The target is a bacterial BrnT family toxin.

Target sequence: MAGRVFDWDETKRRANIAKHGVDFSLAREFFWDVAVIERDSRNDYGEDRLSVTAPLLGRLHIMIYVVRDGRIRIISLRRANKRERRRYEEAMADRADQ

Starting binder: MEKVEKMIEFIKEYAKKEGVTELTIYPRKLKGGTVHLLIIAKKGDEEPRYFGLWLPPDITDEEFERVKEQVKEFLSQ

Co-folded model of the target and the binder:
């Protein structure tokens, strides 16, 4: 299968760096094989926003995105907090039981 | 698979040597027989670190040793 293709609004990329210290370009480094992907219902403007939680360069990160024209449009990318890490690890434990 | 078990034992032994206090390894068999191992390592109260590796069923001894070096680098951080 072809690799993932990312794009983003440049203004949002700069804002994300200022706010979270994380460049959107790092999204290609996600360990997608162990990602937890969920629908993000916090913003219901008629687009399917998704959340991916996965390791990125050794630390768990969460990215909010939409899929548009076969591309991943990144909205935000940041380090996961403690609660999000616990939830991710619970999901991984559940997968191991399957 | 013998090499998967050998890798898991290596990870456990090396993690102990490097001071890892909590270690979790989640194996997942992929299509084609490749096994993915997700390693979660925590040293004391530090934030956990996460590393993924792939073990194809036809992995060569040379490739296996290279994966071991990647594991050593990860656990030493």
């Amino acid at each position: 299968m072809a690799g993932r293709v990312f794009d983003w609004d440049e203004t949002k990329r700069r804002a994300n760096i200022a706010k979270h210290g994380v460049d959107f370009s790092l999204a290609r480094e996600f360990f997608w094989d162990v990602a937890v992907i969920e629908r993000d219902s916090r913003n219901d403007y008629g687009e399917d926003r998704l959340s991916v939680t996965a390791p990125l360069l050794g630390r768990l990160h969460i990215m909010i995105y939409v899929v548009r024209d076969g591309r991943i449009r990144i909205i935000s990318l940041r380090r996961a907090n403690k609660r999000e890490r616990r939830r991710y690890e619970e999901a991984m434990a559940d997968r191991a039981d399957q | 698979m013998e090499k998967v078990e050998k890798m898991i034992e290596f990870i456990k032994e090396y993690a102990k040597k490097e001071g890892v206090t909590e270690l979790t390894i989640y194996p997942r068999k992929l299509k084609g027989g490749t096994v993915h191992l997700l390693i979660i390592a925590k040293k004391g109260d530090e934030e956990p670190r996460y590393f993924g590796l792939w073990l194809p069923p036809d992995i060569t001894d040379e490739e296996f040793e290279r994966v071991k070096e990647q594991v050593k680098e990860f656990l030493s951080q």

Every structure here, and every gain, loss or tie, is computed rather than measured.

## Trial 1: I40F

We begin with I40F, where the binder's Ile40 rests against target Glu89. The variant ranks lower than the starting design, which remains the incumbent. It has no reliable modelled pose, so we can only suspect that the ring is too bulky.

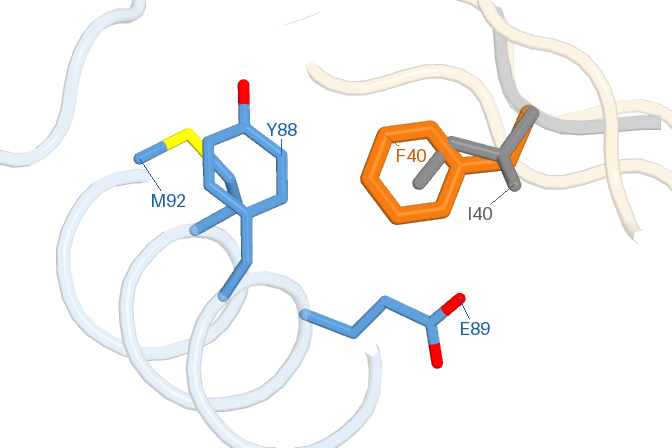
I40F beside target Tyr88, Glu89 and Met92, with the old side chain gray, the new one orange and the target's residues blue. The close-ups each come from a single predicted structure, whose polar contacts are dashed; only those that persist from model to model count as bonds in the text.

## Trial 2: E2S

E2S changes a glutamate in the binder's first helix that has no lasting target contact. Predicted affinity is about unchanged. Serine finds no partner either, which probably explains the tie.

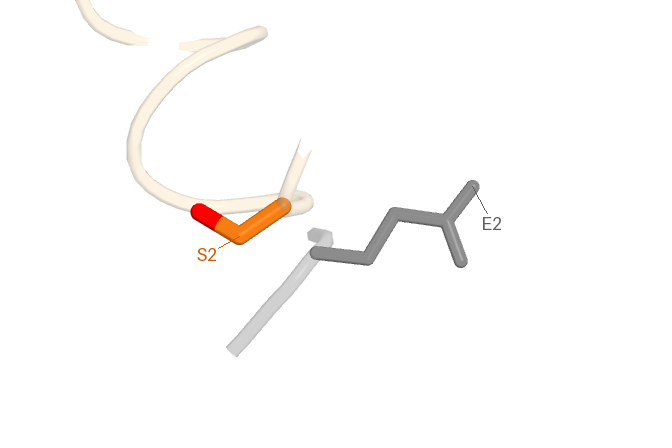
E2S, with no target residue near enough to draw.

## Trial 3: F51L

On the binder's third strand, F51L replaces a ring lying against target Phe31. The edit is predicted to be harmless, but is not kept. Leucine only grazes Phe31, suggesting that this contact contributes little.

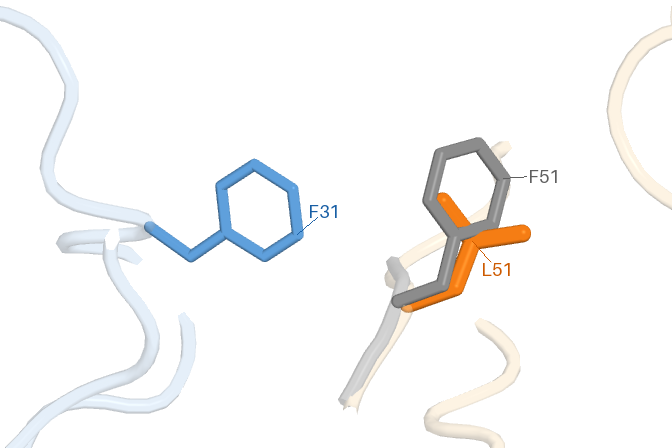
F51L beside target Phe31.

## Trial 4: W54S

W54S replaces a binder loop tryptophan that leans on target Asp33. Predicted affinity rises sharply, and we have a new incumbent. Serine only brushes Phe31 and Asp33, while binder His36 takes over from Arg28 in hydrogen bonding to Asp33's backbone. Perhaps tryptophan crowds this corner.

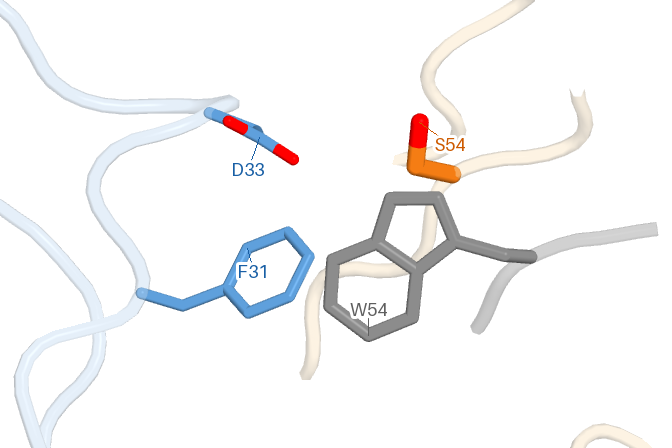
W54S beside target Phe31 and Asp33.

## Trial 5: L38R and Y50M

L38R alters a leucine touching target Val34, Tyr88 and Met92. Y50M replaces a tyrosine that meets target Pro55, Leu60 and Arg85, hydrogen bonds to Glu89 and pairs backbones with Gly58. The variant ranks far lower. No dependable pose emerges; burying a charge, losing the ring, or both could be responsible.

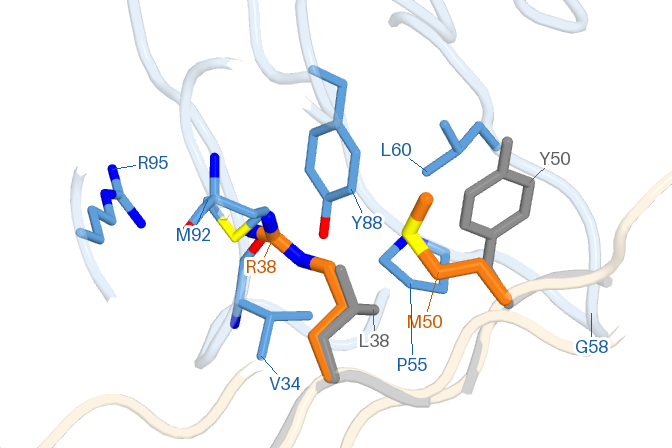
L38R and Y50M, overlaid on the earlier pose, with target Val34, Pro55, Gly58, Leu60, Tyr88, Met92 and Arg95.

## Trial 6: H36S and F51L

H36S changes the histidine bonded to target Asp33's backbone, and F51L a ring now just skimming target Pro55. This pair is predicted to bind more tightly, and both edits carry forward. Ser36 touches target Phe31 and hydrogen bonds to Asp33, which binder Arg28 and Leu30 also engage. Leu51 has no steady partner and was neutral alone, so the serine is the likelier cause.

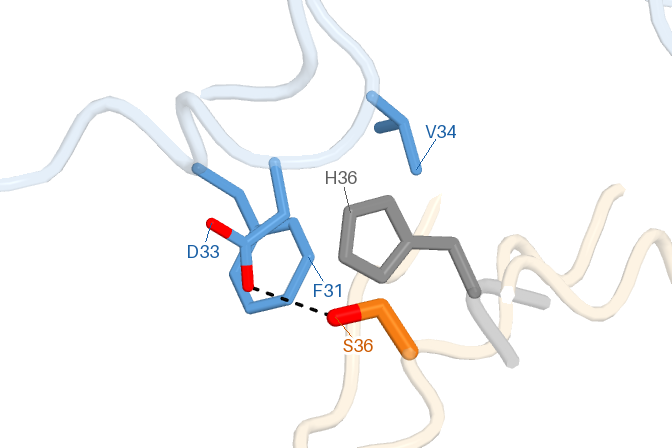
H36S beside target Phe31, Asp33 and Val34.

## Trial 7: S36N and E47W

S36N replaces that serine, while E47W removes a glutamate forming salt bridges with target Arg79 and Arg85 and a backbone hydrogen bond with Arg59. Predicted affinity falls steeply. Asn36 bonds to target Asp33's backbone, and Trp47 merely lies against Arg85. Lost charge pairing is a plausible cause, though neither edit is tested alone.

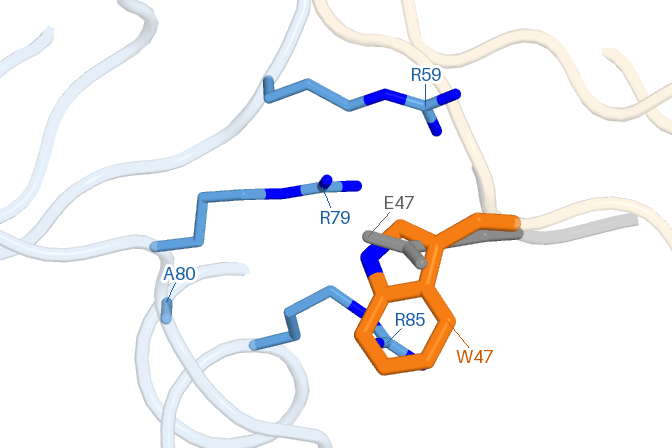
E47W among target Arg59, Arg79, Ala80 and Arg85.

## Trial 8: K29R

K29R swaps a first-strand lysine that has no steady hold on the target. The ranking hardly moves, and the incumbent stays. Arginine keeps the charge and also lacks a partner, so the interface presumably notices little.

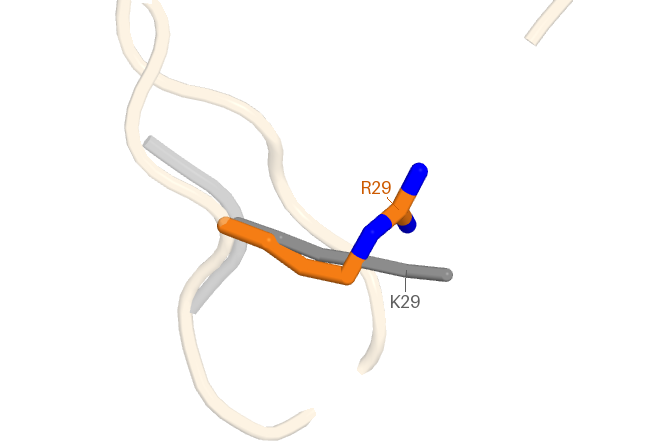
K29R, with no target residue within drawing range.

## Trial 9: E47D

E47D shortens the binder's acid between target Arg79 and Arg85. The variant ranks about level and is set aside. Asp47 retains only the Arg85 salt bridge, hinting that a negative charge there matters more than reaching both arginines.

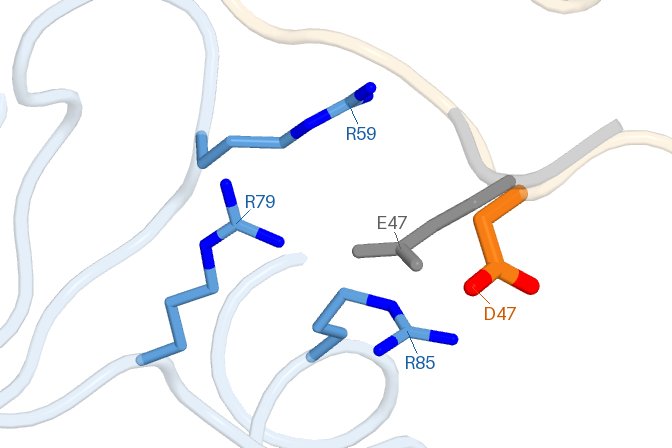
E47D near target Arg59, Arg79 and Arg85.

## Trial 10: L38F

L38F puts a ring where leucine meets target Val34, Tyr88 and Met92. The result is a much poorer predicted binder. Phe38 adds contacts with target Phe31 and Pro55, but binder Leu30 leaves Asp33 and Ser36 loses its hydrogen bond there. The extra bulk may displace its neighbours.

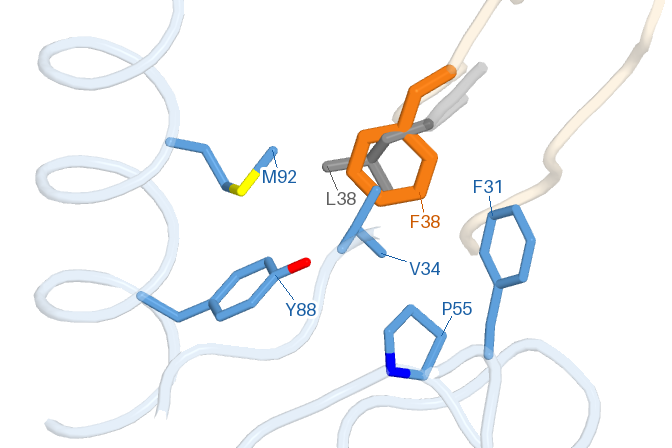
L38F among target Phe31, Val34, Pro55, Tyr88 and Met92.

## Trial 11: R49W and S54F

R49W replaces an arginine lying along target Arg59, and S54F a serine now hydrogen bonded to target Asp33. Together they are predicted to be harmless, and neither is kept. Trp49 touches Gly58 and Arg59, Phe54 touches Phe31 and Asp33, and binder Arg28 gains a salt bridge to Asp33. These contacts may offset the lost bond.

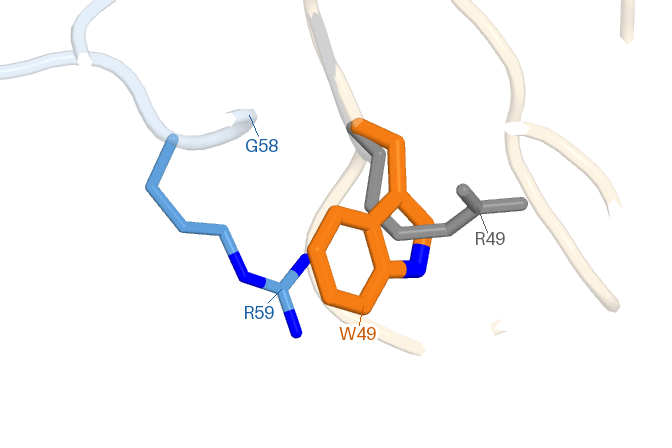
R49W beside target Gly58 and Arg59.

## Trial 12: G52A and L53P

G52A and L53P alter two binder loop residues that graze target Phe31, with Gly52 also brushing Pro55. Predicted affinity holds roughly steady, so the incumbent stands. Ala52 settles against target Phe31 and Val34 while Pro53 stays peripheral, but binder Ser36 loses packing, possibly cancelling any gain.

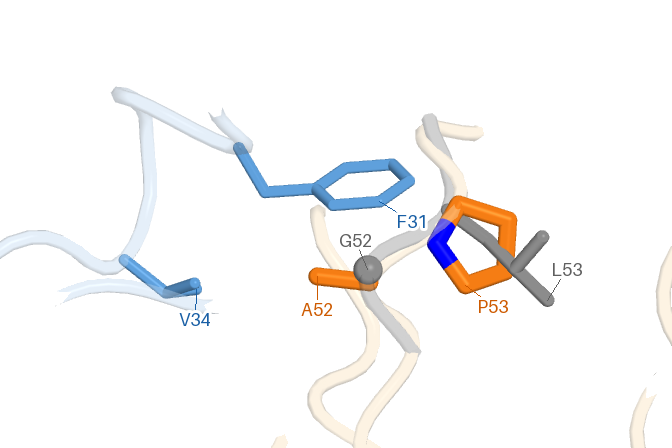
G52A and L53P near target Phe31 and Val34.

## Trial 13: S36I and G52P

S36I replaces a serine bonded to target Asp33, and G52P the glycine skimming target Phe31 and Pro55. This variant is predicted to bind more weakly. Both new residues touch Phe31 and Pro52 meets Pro55, but positions 36 and 54 stop hydrogen bonding to Asp33. Nonpolar contact seems a poor substitute here.

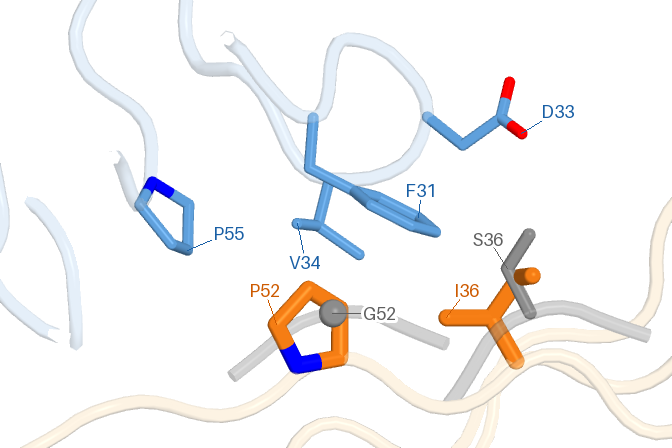
S36I and G52P with target Phe31, Asp33, Val34 and Pro55.

## Trial 14: Y26F and R49Q

Y26F removes the hydroxyl from a ring resting on target Met92, Ala93 and Ala96, while R49Q neutralizes the arginine beside target Arg59. The pair ranks lower. Both positions keep their partners, so the contacts leave this unexplained.

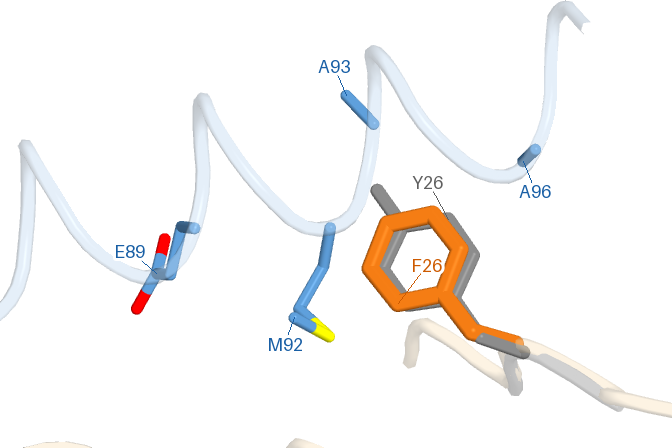
Y26F beside target Glu89, Met92, Ala93 and Ala96.

## Trial 15: S36Y and S54Q

S36Y and S54Q enlarge both serines that hydrogen bond to target Asp33. We see a large fall in predicted affinity. Both replacements still bond to Asp33, but binder Arg28 and Leu30 lose hold of it, as though the longer side chains prop the surfaces apart.

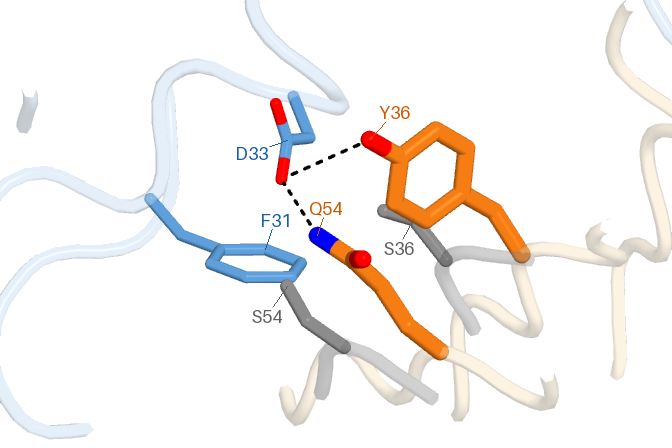
S36Y and S54Q near target Phe31 and Asp33.

## Trial 16: Y26F and R49Y

Y26F again edits the ring on target Met92, Ala93 and Ala96, now with R49Y next to target Arg59. The combination is predicted to be harmful. Both retain their contacts, though binder Ser54 loses its bond to Asp33. Suspicion falls on Tyr26's hydroxyl, missing from both pairs, but Y26F is never isolated.

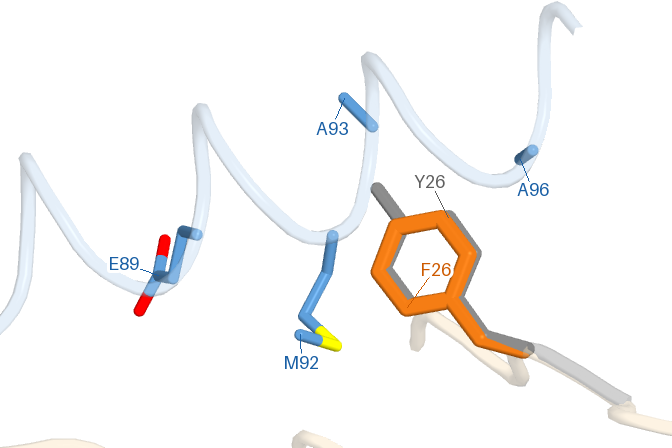
Y26F with target Glu89, Met92, Ala93 and Ala96.

## Trial 17: P48Y

P48Y replaces a loop proline making a backbone hydrogen bond with target Arg59. The variant is predicted to bind far more weakly. That bond survives, yet binder Arg28 and Ser36 lose contacts around target Asp33. Proline's rigidity may help position the wider interface.

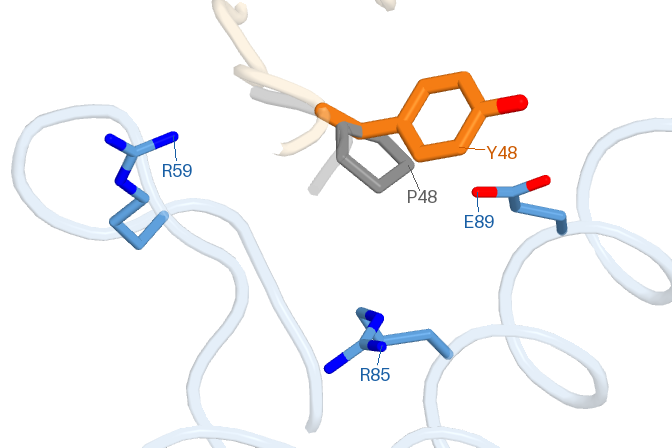
P48Y near target Arg59, Arg85 and Glu89.

## Trial 18: R28I and L53P

R28I replaces an arginine that bonds to target Asp33's backbone but sits near the like charge of target Arg95. L53P changes the leucine grazing target Phe31. The pair ranks higher and becomes the incumbent. Ile28 nestles against target Met92, Arg95 and Ala96, Pro53 remains marginal, and binder Leu51 reaches Phe31 as Ser36 loses its contacts. Trading repulsion for packing is a plausible explanation, although neither edit is tested alone.

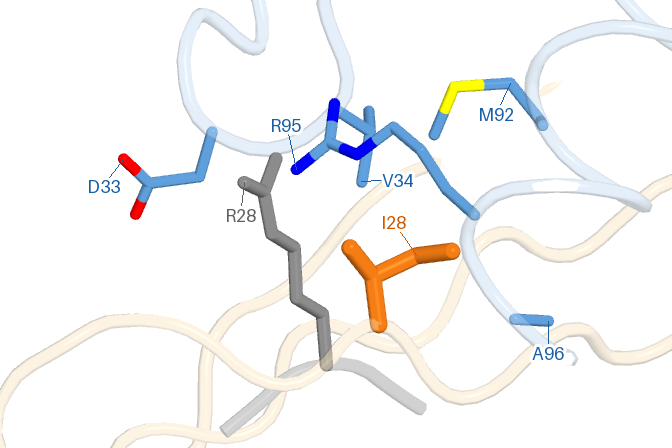
R28I among target Asp33, Val34, Met92, Arg95 and Ala96.

## What this target wants

The best design carries R28I, H36S, F51L, L53P and W54S, and ranks far above the start.

Its sequence: MEKVEKMIEFIKEYAKKEGVTELTIYPIKLKGGTVSLLIIAKKGDEEPRYLGPSLPPDITDEEFERVKEQVKEFLSQ

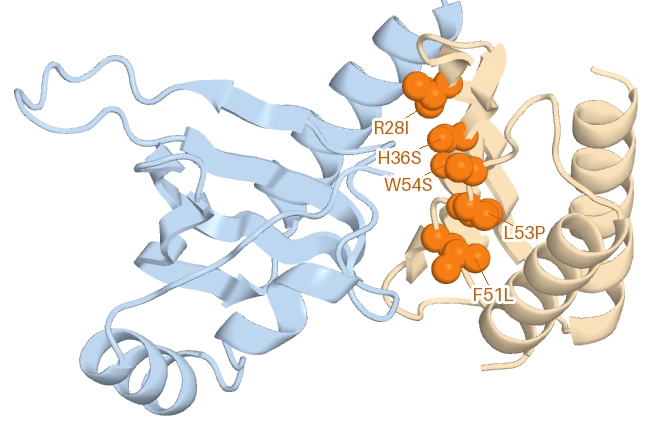
The whole complex, with the target pale blue, the binder pale orange and side chains that differ from the start as orange spheres.

The predictions favor a binder whose strands lay fitted, mostly nonpolar side chains against the target's helix: Tyr26, Ile28, Leu38 and Ile40. Binder Tyr50 spans that helix and the target's Pro55 to Leu60 segment, combining ring packing with hydrogen bonds. Nearby, they favor an acid at position 47 facing target Arg85, followed by proline at 48.

Around target Asp33, they favor small polar residues at binder positions 36 and 54, although Phe54 is tolerated in one pairing. Positions 2, 29 and 51 accept the substitutions tried.

They weigh against phenylalanine at 38 or 40, tyrosine at 48 and tryptophan at 54. With less certainty, since these edits come in pairs, they also discourage a charge at 38, larger residues at 36, and losing the acid at 47 or either tyrosine at 26 and 50.